# Reading a minibinder interface on a MORN repeat protein

An arginine projected from one strand of the target, a MORN repeat variant from Avibacterium, beside a stretch of hydrophobic side chains. The starting design, a helical 82-residue minibinder, lay across both.

Target sequence: MKKWLIIPAVLSLSSCTYLTCLDNFDGAVLPQCQKQQQQQPQEITSIDQVPEENRRIPKFKIEGEKDGPYITKAGNGRTLKTILKNGYFDQYVDIYHPNGKLHSHTPVKMGVPEGWSTGYTEQGKLRTKALYEKGRIIRAQLYNEKGEMIKELK

Starting binder: QYSEEEIIEKILELLYKLLNEEDEEIQEEIADELIEIFKSSSKGILHFFESVVYMALESTNSKSKRKRLKQILKAIEEAYKQ

The predicted pose of the binder on its target:
Amino acid sequence: MKKWLIIPAVLSLSSCTYLTCLDNFDGAVLPQCQKQQQQQPQEITSIDQVPEENRRIPKFKIEGEKDGPYITKAGNGRTLKTILKNGYFDQYVDIYHPNGKLHSHTPVKMGVPEGWSTGYTEQGKLRTKALYEKGRIIRAQLYNEKGEMIKELK
Amino acid sequence: QYSEEEIIEKILELLYKLLNEEDEEIQEEIADELIEIFKSSSKGILHFFESVVYMALESTNSKSKRKRLKQILKAIEEAYKQ
């Protein structure tokens, strides 16, 4: 069986699973979470469990597209722009709100996030910044509606 | 009970694992766990990871992974409106 499981030392975990306890980090958590199945105790673990070669977004190359500027539209009215290199997102990935304003900018090297990413509201206000290093977020900064940093993480 | 830093790392771990998982039942389990985390995540975390999930969705051709990423994206959008 597998589990994603959580996580144990923090609670005695798990299986069900009990992780139970993965529900609602801010809200109430039911002891017998119905998610169930978590019961190999698992602590919250760092991304170290993911080998570096698997820390890639995109996961695989996009076929049939030539190198250079690439634009695609997806559901929800959003637009994605990037530079393709050998079928991977390279240099950056920009995502736009339906209103055409920037939603986010993510630096990438052949699909691996690397560098400062930024996120913006539909009104153009800074909402988040996160520093990627080899696909891992090592620092994050959250902002409120007034543009003030309300939290810095890591 | 977990810090936001721990939550961010767990979300990334699960997203990378989802993208590398070929067993559809395990993909579903990972997606369900992510959805539960997002239901109680702050708006900053939700906004940030919306972009990450969207990038993943636009870069995967697997029908099952796309289904799960769409479910996750929908959960993020619903939680953000709360």

All structures and binding effects were computed with a model, and none was measured. Each variant was compared with the reference, the best design up to that point. Swapped residues belong to the binder, and their contact partners to the target.

## E13D

Glu13, on binder helix 1, rested against target Val50. Shortening it left predicted affinity essentially unchanged, so the reference stayed. Asp13 kept that contact and added a hydrogen bond to Asn54, while binder Glu77 lost one to target Asn76.

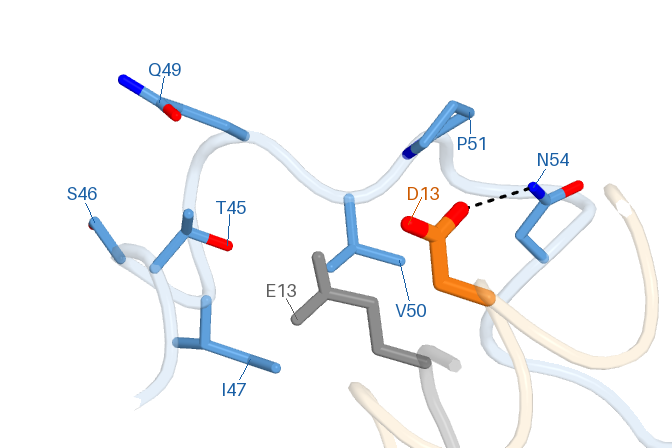
E13D near target Val50 and Asn54, with the old side chain gray, the new one orange and target residues blue. In every panel, a dashed line is a polar contact in that particular model; a bond that most other predictions lack is treated as absent in the text.

## L19V, E33I and H47F

Leu19 had no steady partner, and Glu33 touched target Trp4. His47, on helix 3, met His103, Gly119, Tyr120 and Arg127, hydrogen-bonding to the Tyr120 backbone. Predicted affinity fell sharply. No reliable binding arrangement emerged, leaving the responsible swap unidentified.

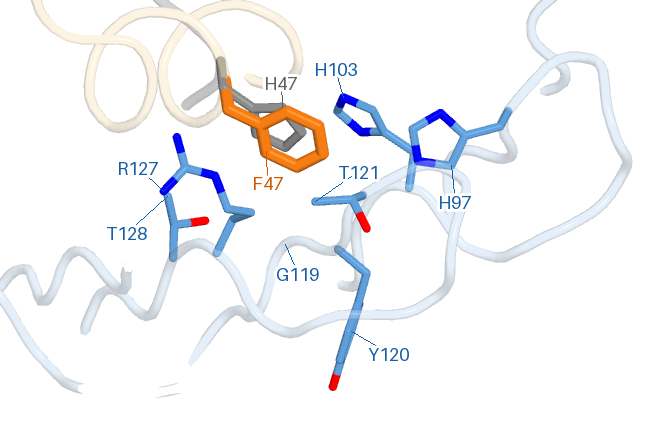
H47F near target His103, Tyr120 and Arg127.

## E29F, E58F and E77Y

Glu29 lacked lasting contacts, Glu58 lay against target Ala74 and Leu80, and Glu77 hydrogen-bonded to Asn76. This variant was expected to be a much weaker binder. It docked differently, with Phe58 against Phe60, Leu80 and Phe89, and Tyr77 against Asn76. The added bulk may have disturbed the fit.

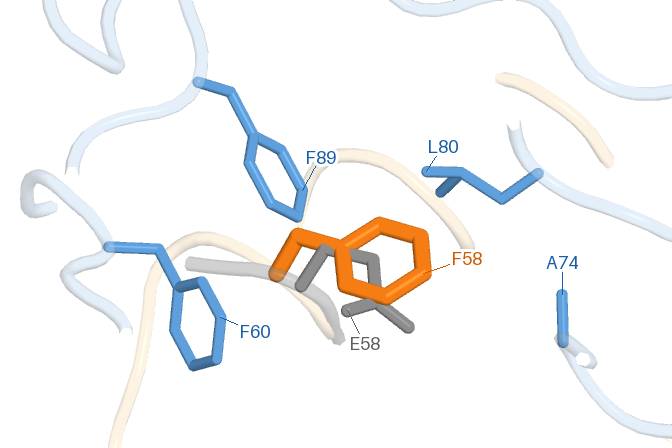
E58F near target Phe60, Leu80 and Phe89, with the old binder overlaid on the new pose.

## E29Y, E36S and N61S

Glu29 and Glu36 on helix 2, and Asn61 in a loop, had no consistent target contact. Predicted affinity decreased. The binder shifted, but the replacements found no steady partners either, so contacts did not explain the loss.

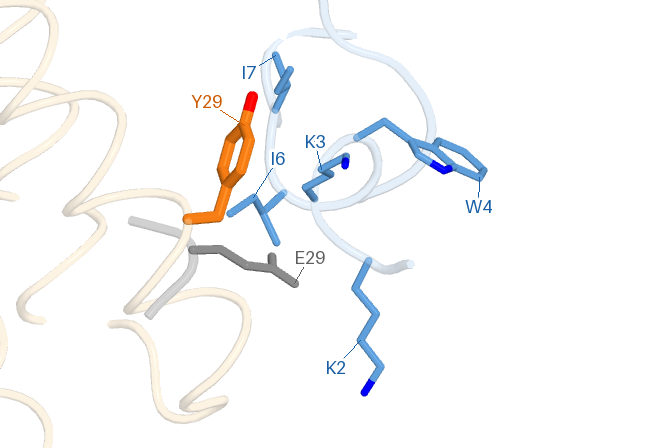
E29Y with target Lys3, Trp4 and Ile6.

## E13F and E77K

Glu13 touched target Val50, and Glu77 bonded to Asn76. Swapping both brought a large drop in predicted affinity. Phe13 reached Ile44 as well as Val50, while Lys77 lost hold of the target. E13D had shed the Asn76 bond harmlessly, so that loss alone seemed an unlikely cause.

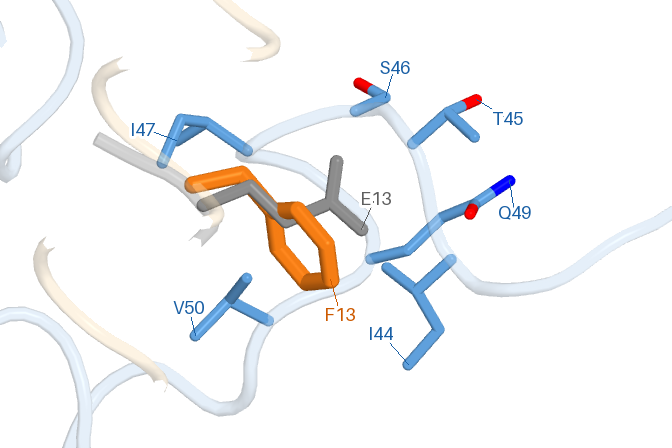
E13F near target Ile44 and Val50.

## E13Q and S51Y

Besides Glu13 on target Val50, this pair altered Ser51, which grazed Ile95, His103 and Ser104 from helix 3. A far weaker binder was predicted. The model could not place it confidently. Tyrosine may have been too large to sit so near the target's strands, although it was not tested alone.

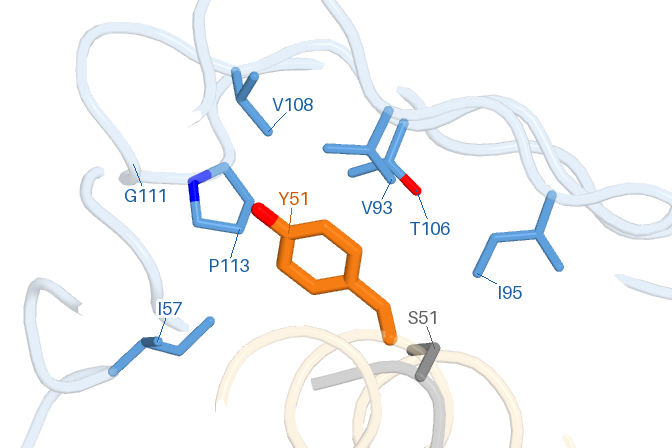
S51Y near target Val93, Ile95 and Thr106.

## L19Y and H47Y

Leu19 had no regular partner, whereas His47 held the target's Tyr120 backbone. Predicted affinity decreased steeply. Tyr19 met Pro58 and Phe60, and Tyr47 lay against Thr121, Arg127 and Thr128 without the backbone bond. Either larger ring could have caused the accompanying shift.

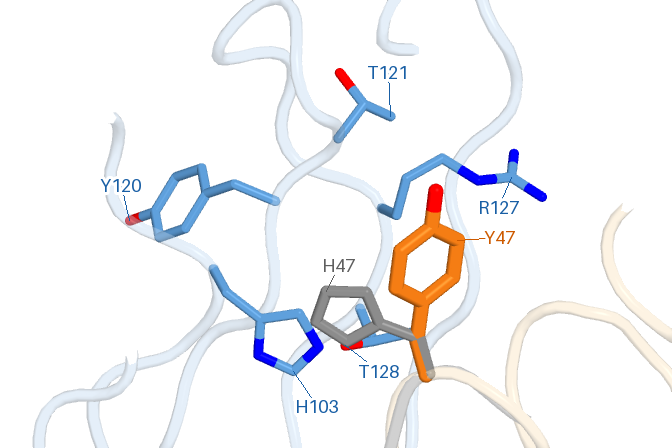
H47Y near target Tyr120, Arg127 and Thr128, with the old binder overlaid on the new pose.

## E50R

Glu50, on helix 3, formed a salt bridge with target Arg78 and a hydrogen bond to His103. Reversing its charge was expected to weaken binding greatly. No dependable pose remained, probably because the new arginine faced Arg78 and like charges repel.

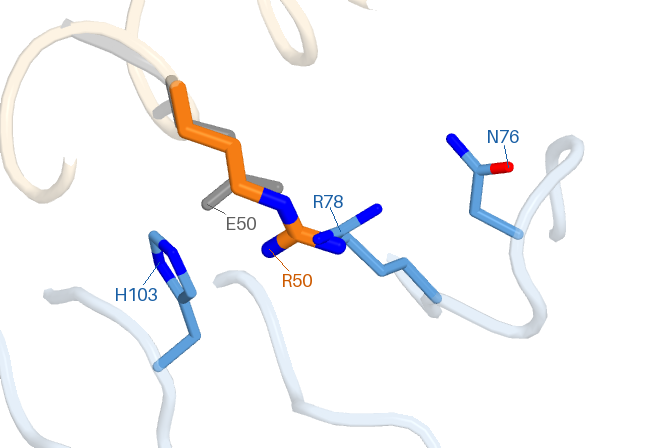
E50R near target Arg78 and His103, with the variant overlaid on the earlier pose.

## L12H

Leu12, on helix 1, nestled against target Ile47 and Ile137. With histidine there, predicted affinity increased, and this variant became the reference. His12 contacted Arg136 and Ile137 and hydrogen-bonded to the Ile137 backbone. Its ring could both cover a surface and satisfy an exposed backbone group, which likely explained the gain.

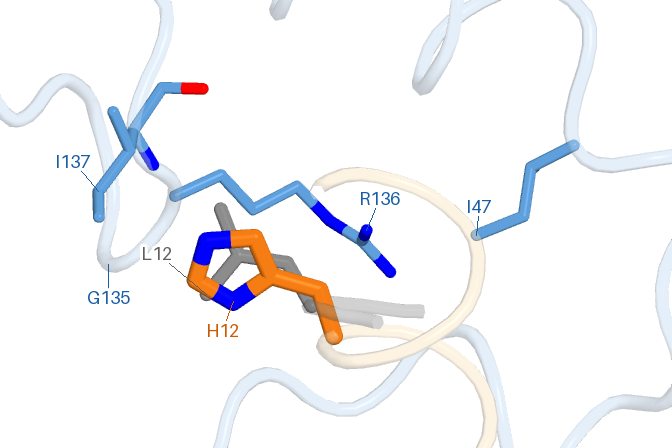
L12H near target Arg136 and Ile137.

## S51P and V52L

Ser51 only brushed the target's strands around His103 and Ser104, and Val52 touched Tyr132. The pair was expected to be a stronger binder and was carried forward. Pro51 settled onto His103 and Ser104, Leu52 reached Phe60, and binder Met55 gained contact with target Thr106. Snugger nonpolar packing probably helped, though neither swap was isolated.

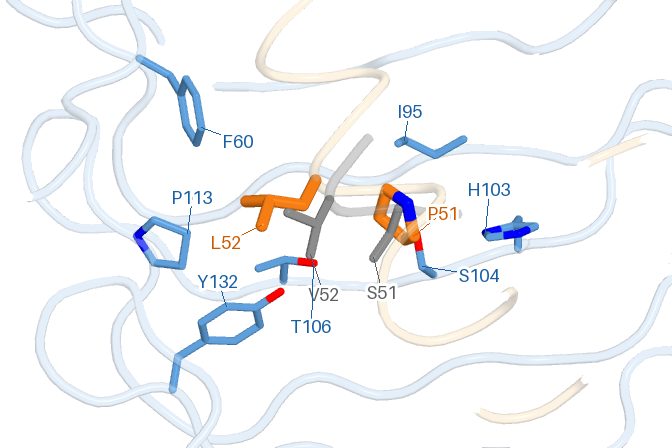
S51P and V52L near target Phe60, His103 and Ser104.

## H47Y

His47 still bonded to the target's Tyr120 backbone and touched His103, Gly119, Arg127 and Thr128. Tyrosine alone barely moved predicted affinity, and histidine was retained. Tyr47 kept only Arg127 and Thr128, so the backbone bond appeared dispensable here. This cast suspicion on L19Y in the earlier pair, although the reference had since changed.

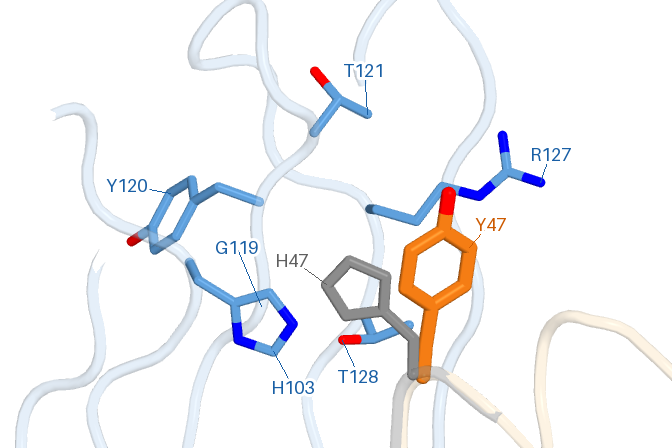
H47Y near target Tyr120, Arg127 and Thr128.

## I26Q and I37V

Neither isoleucine, both on helix 2, engaged the target steadily. Predicted affinity held level, and the swaps were not kept. Gln26 and Val37 also stayed clear of the interface, consistent with their small effect.

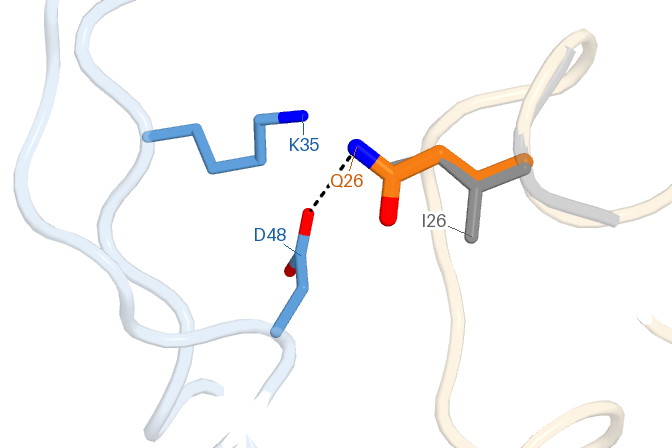
I26Q with target Lys35 and Asp48, the old binder overlaid on the new pose.

## E33F

Glu33 now made only glancing contact with target Trp4 and Ile6. The variant was expected to bind about as well as the reference, which stood. Phe33 found no lasting partner, so its hydrophobic ring apparently added little.

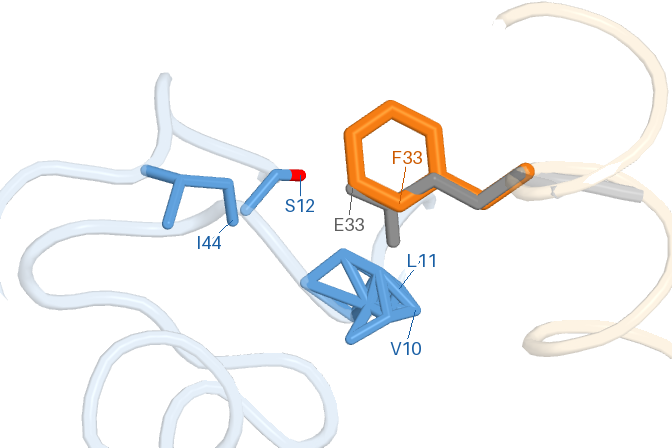
E33F with target Val10, Leu11 and Ile44, the old binder overlaid on the new pose.

## E9D and E13Y

Glu9 formed a salt bridge with target Arg136, while Glu13 skimmed Asn54 and Arg136. Predicted affinity was about the same, and neither swap was adopted. Asp9 gave up the bridge and Tyr13 leaned on Ile44 and Val50, so packing may have offset the lost charge pair. An aromatic at 13 was therefore not always costly.

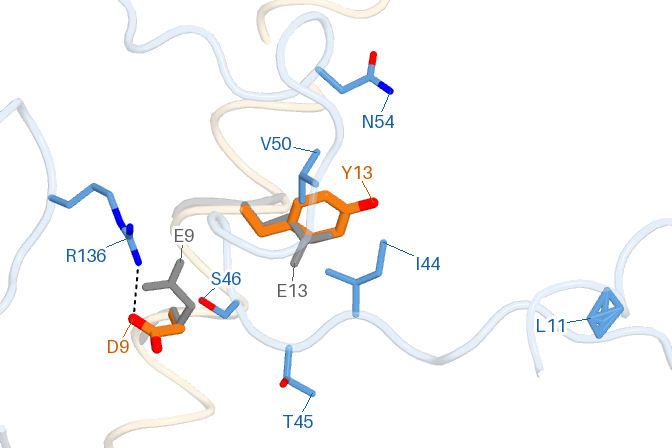
E9D and E13Y near target Ile44, Val50 and Arg136.

## E13D, Y16A and Y54D

Glu13 lightly touched target Asn54 and Arg136. Tyr16 contacted Pro58 and Arg136 and bonded to the Gly135 backbone. Binder Tyr54 lay on Ala74, Arg78 and Ile95, hydrogen-bonding to Arg78. Predicted affinity increased, making this variant the new reference.

Asp13 formed salt bridges with target Arg55 and Arg136. Asp54 bridged to Arg78 and bonded to the Gly75 backbone. Ala16 fitted against Arg55, Arg56 and Ile57, while binder Leu15 and Leu19 reached Ile57. Removing a bulky ring plausibly let helix 1 reseat as the acids paired with arginines. No single swap could claim the gain, and E13D alone had been neutral in the starting design.

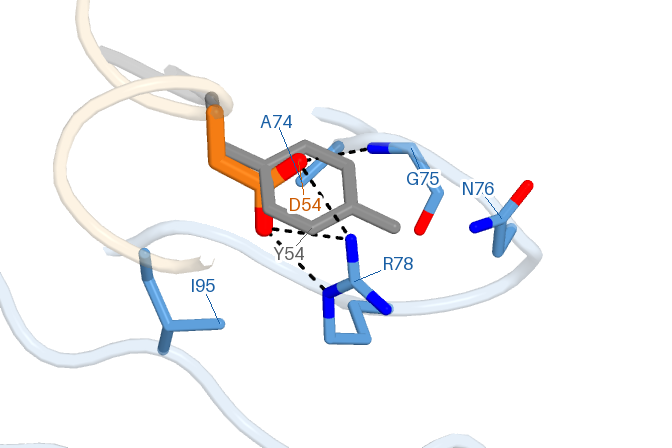
Y54D near target Ala74, Gly75 and Arg78.

## K17P and E50I

Lys17 scarcely reached target Asn54, and Glu50 still paired with Arg78 and His103. Predicted affinity showed no clear change, so the reference remained. Pro17 touched Val50, and Ile50 lay against Arg78 and His103 without polar bonds. Binder Asp54 may have sufficed to balance Arg78. Losing the acid at 50 was thus tolerated here, whereas reversing its charge had been costly earlier.

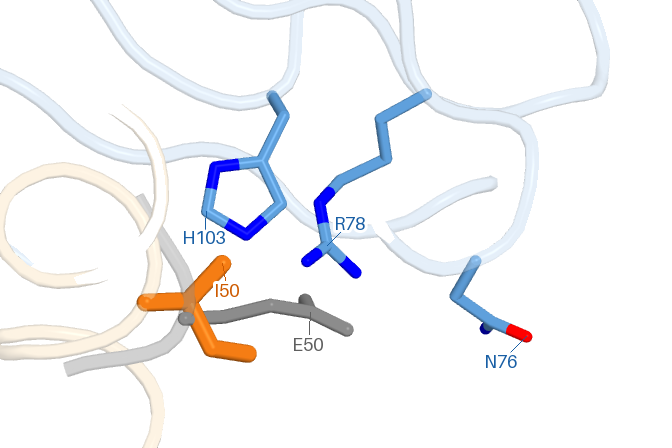
E50I near target Arg78 and His103.

## What the predictions favored

The best design combined L12H, E13D, Y16A, S51P, V52L and Y54D. It was expected to be a far stronger binder than the start, with a confidently modelled interface.

Best binder: QYSEEEIIEKIHDLLAKLLNEEDEEIQEEIADELIEIFKSSSKGILHFFEPLVDMALESTNSKSKRKRLKQILKAIEEAYKQ

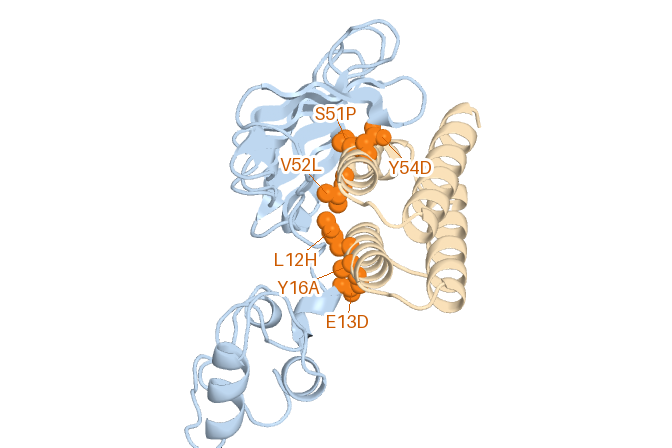
The whole final complex, with the target pale blue, the binder pale orange and side chains that differ from the start as orange spheres.

Binder helices 1 and 3 carried the interface. On helix 1, the predictions favored histidine at 12, bonding to the target's Ile137 backbone, the only gain traced to a single swap. The best design also placed acids at 9 and 13 toward Arg136 and Arg55, with a small residue at 16 and leucines at 15 and 19 against Ile57.

On helix 3, they favored acids facing target Arg78, at 54 and optionally 50, a compact Pro51 against His103 and Ser104, and Leu52 against Phe60. Binder Phe48 and Met55, never varied, supplied further hydrophobic packing, while position 47 accepted histidine or tyrosine.

The clearest thing to avoid was a positive charge at 50. Large aromatics at 19, 51 and 58 were also suspect, though each was tried only in combination, and no variant with swaps on helix 2 improved predicted affinity.